# Mutations in a minibinder against group 1 truncated hemoglobin

The target is group 1 truncated hemoglobin.

Target sequence: MSNMNEAKSLYDRLGGIYGIAGAVDDLVDRLYTNENANKNPAVRHFHEQGGEAGFKFLVTAWSVQETGGPKIYPGRDMRESHAHLKVDHDEFDNVYTAIKQTLFQVGVPKQERDEFMAIIESYRSMVVAPENQAA

Starting binder sequence: QSFYDEILEQLNGNWKELLLMMDEIYELKQNGENYEEVVQEIARLFAGKGFTKEAIKKIVESI

This is the structural model for those sequences.
Amino acid sequence: MSNMNEAKSLYDRLGGIYGIAGAVDDLVDRLYTNENANKNPAVRHFHEQGGEAGFKFLVTAWSVQETGGPKIYPGRDMRESHAHLKVDHDEFDNVYTAIKQTLFQVGVPKQERDEFMAIIESYRSMVVAPENQAA
Amino acid sequence: QSFYDEILEQLNGNWKELLLMMDEIYELKQNGENYEEVVQEIARLFAGKGFTKEAIKKIVESI
Repeated sequence: MSNMNEAKSLYDRLGGIYGIAGAVDDLVDRLYTNENANKNPAVRHFHEQGGEAGFKFLVTAWSVQETGGPKIYPGRDMRESHAHLKVDHDEFDNVYTAIKQTLFQVGVPKQERDEFMAIIESYRSMVVAPENQAA
Repeated sequence: QSFYDEILEQLNGNWKELLLMMDEIYELKQNGENYEEVVQEIARLFAGKGFTKEAIKKIVESI
């Protein structure tokens, strides 16, 4: 039992595993058919091979862990998992926007949206390929 | 990666059930339960959900 002065984690404020899984379910469905995301040939190829359940699993486990929930993410870090995609800043921005829109549409309050998007932004330097880092 | 992909195939793509199992495993380990206790409790809690005993053991070993 927490006392009244203990701040709830972002994980708890997002609704724990159930809330985060619901948002990720929606997000990944959007990304698999998103024209801007699929402009990257490597991303499009990945989506065309299927694997939605595995991707939803990994994104949800990552989000659970990054927001202060159970440490259950079994995948590679963000640099390793994105190295082959050669992501640029515009591509990162497109996914960033899709995440933000999903959180808004599923009803995540502004404060929690802003906090989650700050976490996403903090990973920009790991996700954007080294050759694309120059502004 | 192929390990979790194989498990998801066994579950007919039920990725939410896999997450719930991993959450429960994490909690049991945090409570100090040993490998055998965790495997037995998980097998009981997720009976009939499509997990094999071998898959459960591997998942418990993975986190």

All structures and effects on binding are a prediction model's estimates, presumably reasonable but not measured.

## Tyr26Glu

Tyr26, in binder helix 2, rests against target loop residues Pro70, Lys71 and Ile72. With glutamate here the modelled interface deteriorates, and the starting binder remains the parent sequence. Glu26 reaches only Pro70, suggesting that it covers this loop less well than tyrosine.

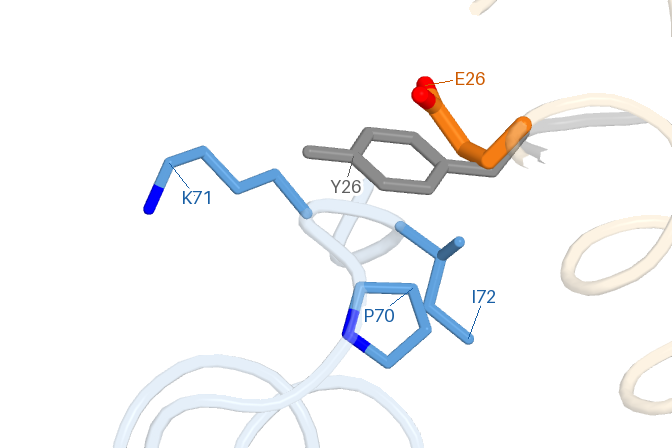
Tyr26Glu beside target Pro70, Lys71 and Ile72, with the old side chain gray, the new one orange and target residues blue. Throughout, dashed lines are the polar contacts of just the one model drawn; some don't hold up in repeat predictions, and the text doesn't count them.

## Trp15Met

Trp15, in binder helix 2, spans target Ala21, Asp25, Ala53, Lys56, Phe57 and Thr60. Methionine is predicted to be deleterious and is not kept. It retains only Ala21, Lys56 and Phe57, and although binder helix 1 gains contacts, the salt bridge from binder Lys16 to target Asp25 disappears. An aromatic ring probably fills this site better.

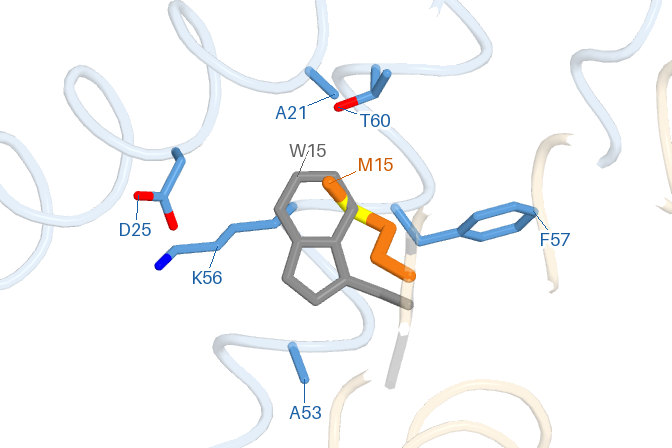
Trp15Met with target Ala21, Asp25, Ala53, Lys56, Phe57 and Thr60.

## Leu8Glu/Leu18Val/Met22Val

Binder Leu8, in helix 1, only grazes the target, while Leu18 and Met22 in helix 2 lie against target Phe57, with Met22 also reaching Ile72. Predicted binding is greatly reduced, and the design is dropped. The valines keep those partners, but Glu8 has no stable contact, and binder Phe3 replaces Tyr4 against target Phe57 and Pro74. Smaller side chains may enclose Phe57 less snugly.

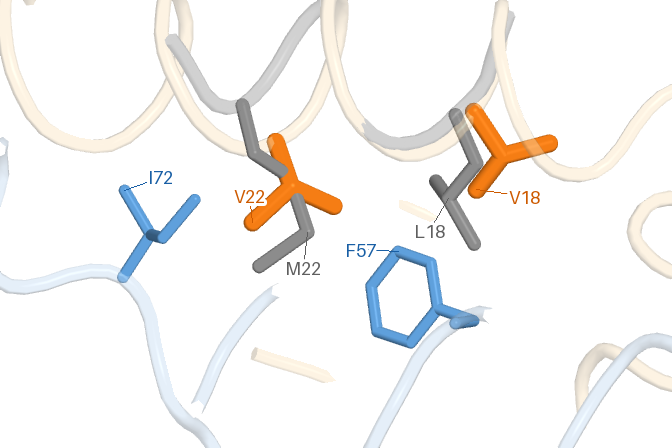
Met22Val and Leu18Val with target Phe57 and Ile72.

## Gln1Ser/Leu20Glu

The binder's terminal Gln1 has no lasting contact, and Leu20 in helix 2 touches target Tyr18. The modelled interface improves, making this design the parent sequence. Glu20 stays against Tyr18 and adds a hydrogen bond to it. Because Ser1 remains unengaged, position 20 is the likelier source of the gain, although it is not isolated.

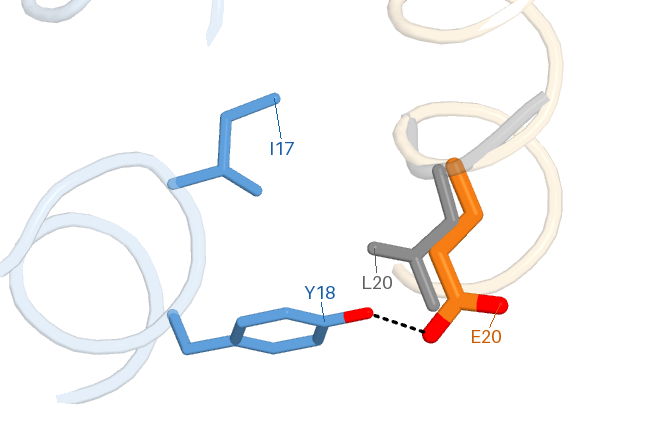
Leu20Glu with target Ile17 and Tyr18.

## Leu18His/Leu19Trp/Glu20Val

Binder Leu18 and Leu19 both meet target Phe57, with Leu19 extending to Thr60 and Ala61, while binder Glu20 hydrogen-bonds to target Tyr18. By the model, this design is far less likely to bind, and it is discarded. It cannot be placed reliably on the target. A polar histidine and a bulky tryptophan may disrupt the close fit around Phe57.

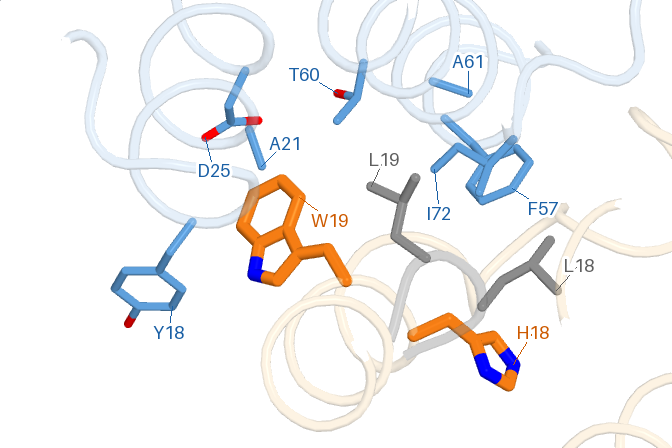
Leu19Trp and Leu18His with target residues including Phe57, Thr60 and Ala61.

## Lys16Arg/Glu20Gln/Met22Lys

In the parent sequence, Lys16 pairs with target Asp25, Glu20 bonds to target Tyr18, and Met22 contacts target Phe57, Ile72 and Pro74. The combination is predicted to be strongly deleterious and is not retained. Arg16 preserves the salt bridge, but Gln20 lacks the hydrogen bond, the binder shifts, and its Tyr26 leaves target Lys71 and Ile72. Placing the charge of Lys22 against nonpolar Phe57 and Ile72 is a plausible cause.

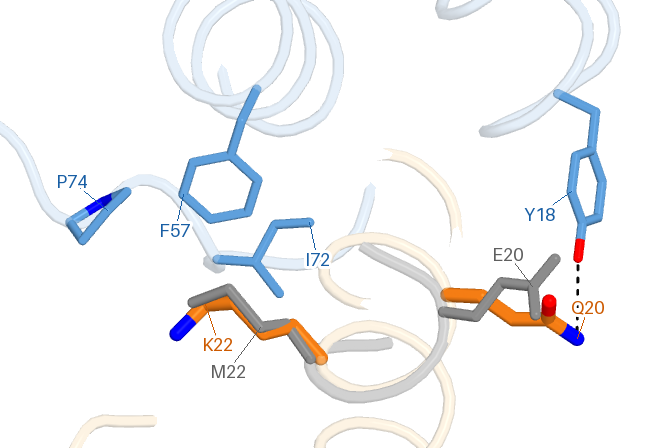
Met22Lys and Glu20Gln with target Tyr18, Phe57, Ile72 and Pro74.

## Asp5Phe

Asp5, in binder helix 1, merely brushes target Gly54. Predicted binding is improved, and the mutation joins the parent sequence. Phe5 lies across target Gln49, Gly50, Gly54 and Leu58, and binder Leu8 now settles against target Phe57. The glycines probably leave an open surface that a flat ring covers better than a short, charged side chain.

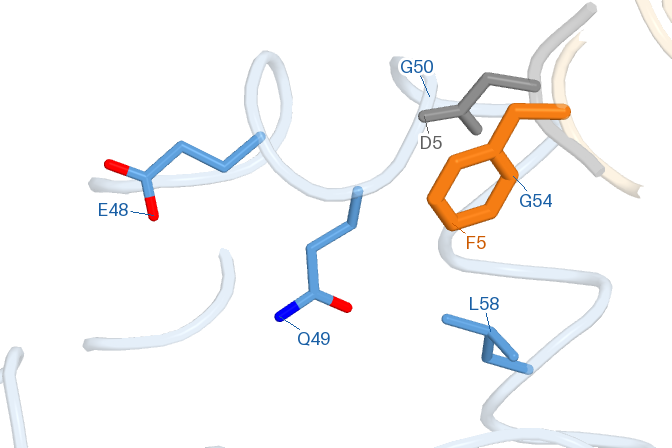
Asp5Phe with target Glu48, Gln49, Gly50, Gly54 and Leu58.

## Glu20Met/Tyr26Phe

Binder Glu20 now touches target Tyr18 without a hydrogen bond, and binder Tyr26 still covers the target loop from Pro70 to Ile72. The modelled interface deteriorates, so neither mutation is kept. Met20 maintains the Tyr18 contact, whereas Phe26 holds only Pro70. The tyrosine hydroxyl may help seat the ring, though Met20 could share the cost.

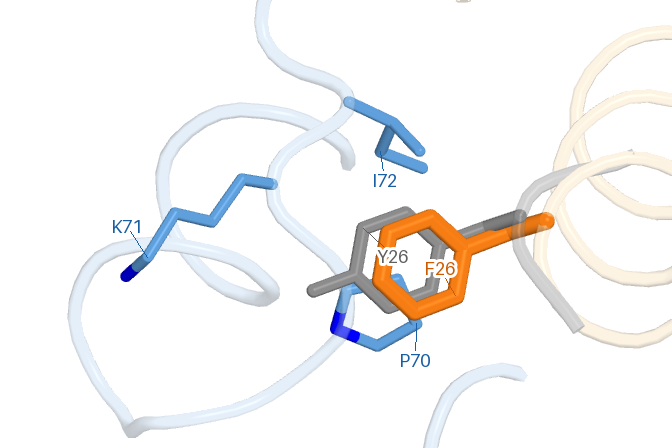
Tyr26Phe with target Pro70, Lys71 and Ile72.

## Gly13Lys/Lys16Arg/Tyr26Asn

Gly13, in a binder loop, skims target Ala53, while binder Lys16 and Tyr26 engage target Asp25 and the Pro70 loop, respectively. Predicted binding is sharply reduced, and the parent sequence stands. The model finds no dependable arrangement, so contacts cannot explain the result. Losing both the glycine's backbone freedom and the tyrosine ring may contribute.

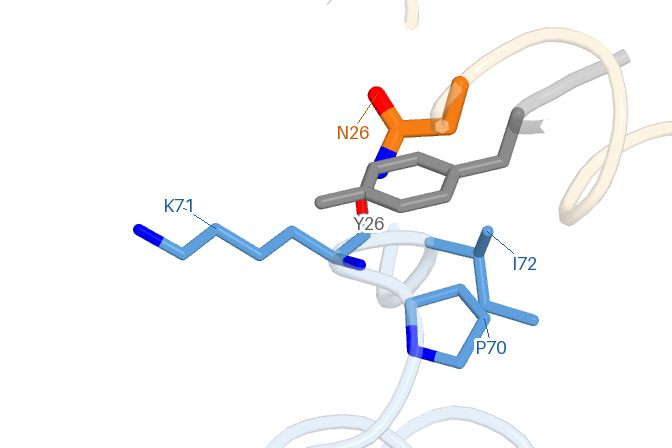
Tyr26Asn laid onto the parent's pose, with target Pro70, Lys71 and Ile72.

## Leu19Ala/Glu20Pro

Binder Leu19 sits among target Ile17, Phe57, Thr60 and Ala61, and its neighbor Glu20 leans on target Tyr18. The modelled interface deteriorates severely, and the design is set aside. Ala19 reaches only Ile17, while Pro20 still touches Tyr18. Alanine likely leaves a cavity, and proline, lacking a backbone NH, may distort helix 2.

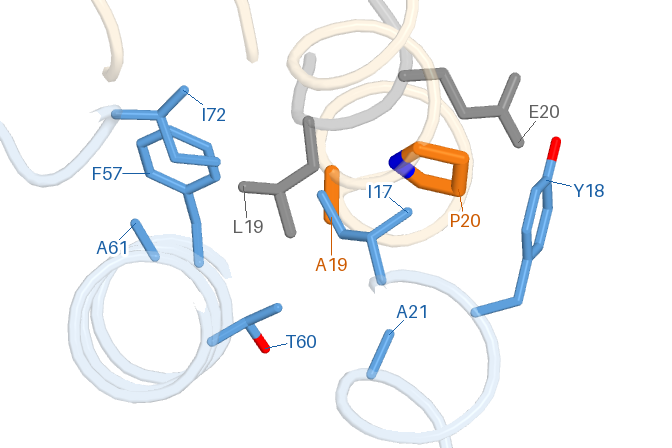
Leu19Ala and Glu20Pro with target residues including Ile17, Tyr18, Phe57, Thr60 and Ala61.

## Leu19Met/Tyr26Asn

Binder Leu19 occupies the site beside target Phe57, and binder Tyr26 lies along the target's Pro70 loop. The model rates this design much less likely to bind, and it is not carried forward. Met19 keeps the leucine's partners, but Asn26 touches only Pro70, and binder Phe5 loses target Gln49 and Gly50. Poorer loop coverage is a likely factor, although methionine may also alter the fit.

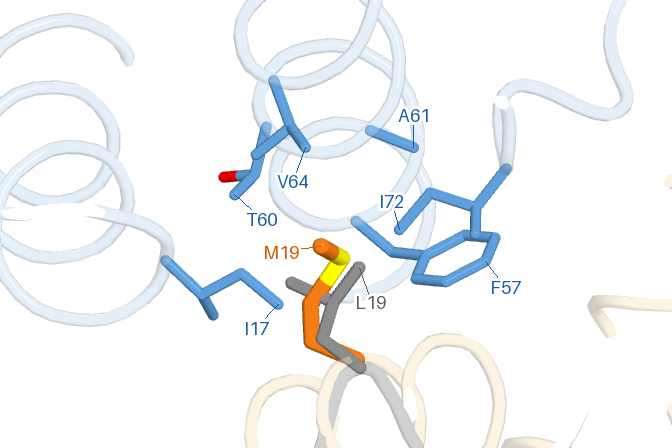
Leu19Met with target residues including Ile17, Phe57, Thr60 and Ala61.

## Tyr4Phe/Phe5Met/Tyr26Glu

In binder helix 1, Tyr4 contacts target Phe57 and Pro74, and Phe5 covers the patch around target Gly54. Binder Tyr26 holds the target's Pro70 loop. Together the mutations are predicted to be highly deleterious, and none is kept. The binder moves, and while Phe4 retains its partners, Met5 scarcely reaches Gly54 and Glu26 meets only Pro70. Removing rings from both patches probably explains the loss.

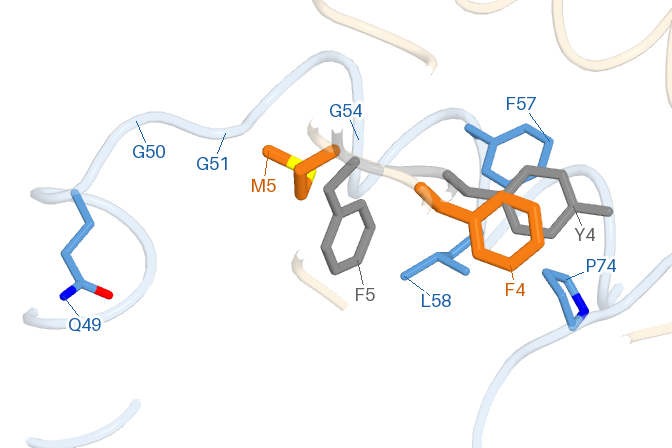
Phe5Met and Tyr4Phe with target residues including Gly50, Gly54, Phe57, Leu58 and Pro74.

## Glu20Asp

Binder Glu20, which rests on target Tyr18, is shortened by a methylene group. Predicted binding is reduced, so glutamate stays. Asp20 both touches Tyr18 and hydrogen-bonds to it, so the contacts do not account for the decline. Aspartate's lower helix propensity is one possible reason.

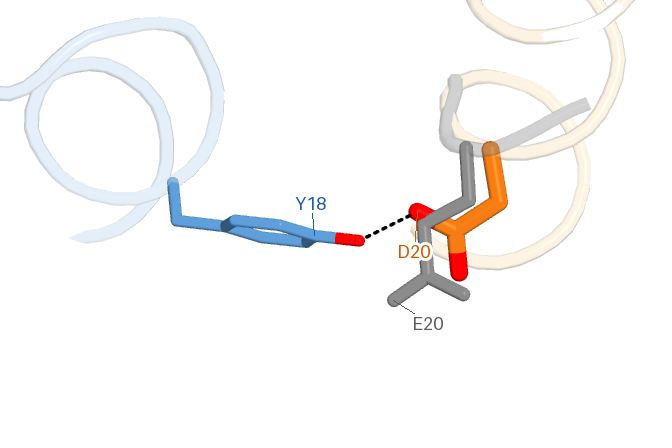
Glu20Asp with target Tyr18.

## Leu18Lys/Glu20Asp/Tyr26Trp

Binder Leu18, Glu20 and Tyr26 contact target Phe57, Tyr18 and the Pro70 loop, respectively. The modelled interface deteriorates greatly, leaving the parent sequence in place. Each new residue keeps these partners, but the binder repositions, separating its Tyr4 from target Phe57 and its Phe5 from target Gln49 and Gly50. A charge beside Phe57 probably adds to the cost of Asp20, and an effect of Trp26 cannot be excluded.

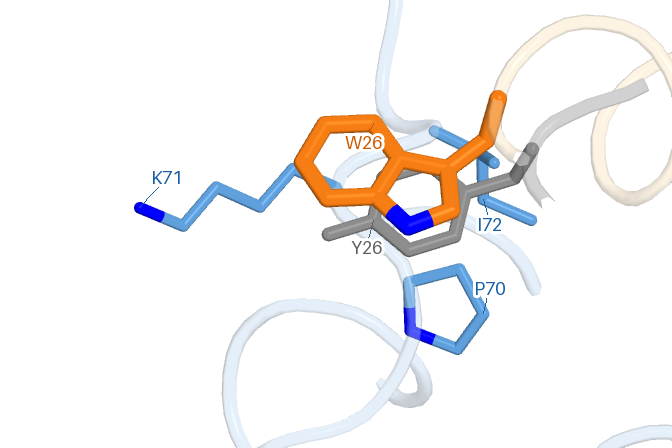
Tyr26Trp with target Pro70, Lys71 and Ile72.

## Trp15Tyr/Glu20Val/Asp23Ala

Binder Trp15 fills the site between target Ala21 and Phe57. Further along helix 2, Glu20 touches target Tyr18 and Asp23 touches target Ile17. This design is more likely to bind, by the model, and becomes the parent sequence.

Tyr15 keeps much of the tryptophan's packing and hydrogen-bonds to target Asp25 and the Ala21 backbone. Val20 contacts target Ile17 and Tyr18, and Ala23 meets target Pro70, although binder Tyr26 loses target Ile72. The new bonds and the removal of charges near Ile17 may both help, but their effects are not separated. Val20 also appears in the discarded Leu18His/Leu19Trp/Glu20Val design, which suggests that the other mutations drive that loss.

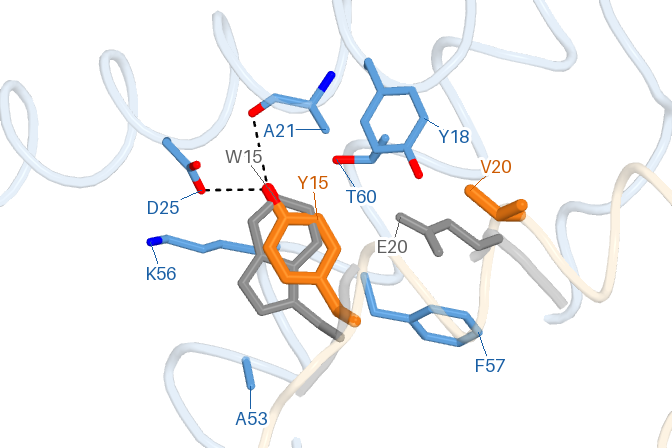
Trp15Tyr and Glu20Val with target residues including Tyr18, Ala21, Asp25 and Phe57.

## Tyr15Lys/Val20Thr

Binder Tyr15 hydrogen-bonds to target Ala21 and Asp25, and binder Val20 sits against target Ile17 and Tyr18. The pair is predicted to be deleterious and is not adopted. Lys15 forms a salt bridge with Asp25, but binder Lys16 loses its own, and Thr20 makes only glancing contact. The relocated salt bridge apparently does not offset the lost hydrogen bonds and nonpolar packing.

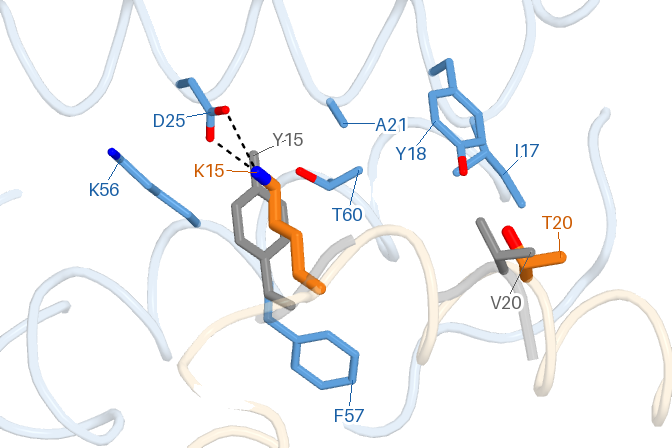
Tyr15Lys and Val20Thr with target residues including Ile17, Tyr18, Ala21 and Asp25.

## Gln1Ser/Asp5Phe/Trp15Tyr/Leu20Val/Asp23Ala

The best design overall carries these mutations relative to the start. Its predicted binding is greatly improved, and its interface is modelled with confidence.

Final binder sequence: SSFYFEILEQLNGNYKELLVMMAEIYELKQNGENYEEVVQEIARLFAGKGFTKEAIKKIVESI

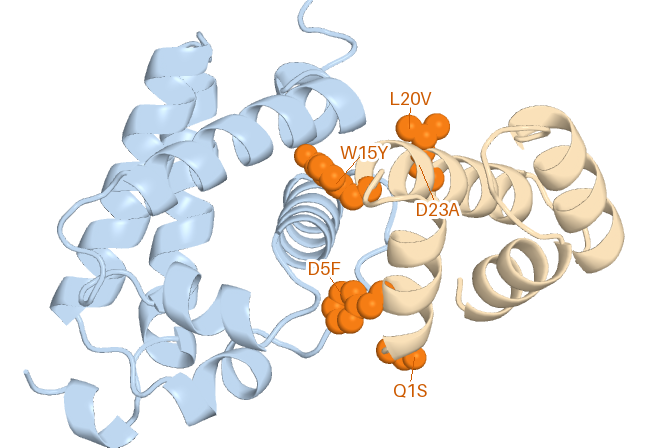
The final complex, with the target pale blue, the binder pale orange and side chains that differ from the start as orange spheres.

The predictions favor a binder that surrounds target Phe57 with Tyr4, Leu8, Leu18, Leu19 and Met22. Aromatic binder residues border this hydrophobic core: Phe5 covers target Gly50, Gly54 and Leu58, Tyr15 combines packing with hydrogen bonds to target Ala21 and Asp25, and Tyr26 lies on target Pro70 and Lys71. Binder Lys16 supplies a positive charge for Asp25, and small nonpolar residues at binder positions 20 and 23 suit the surface at target Ile17, Tyr18 and Pro70.

The predictions disfavor removing the rings at binder positions 5, 15 and 26, or placing aspartate at 20. On evidence from combined mutations only, they also disfavor charged or smaller side chains around target Phe57, large size changes at binder position 19, and proline at position 20.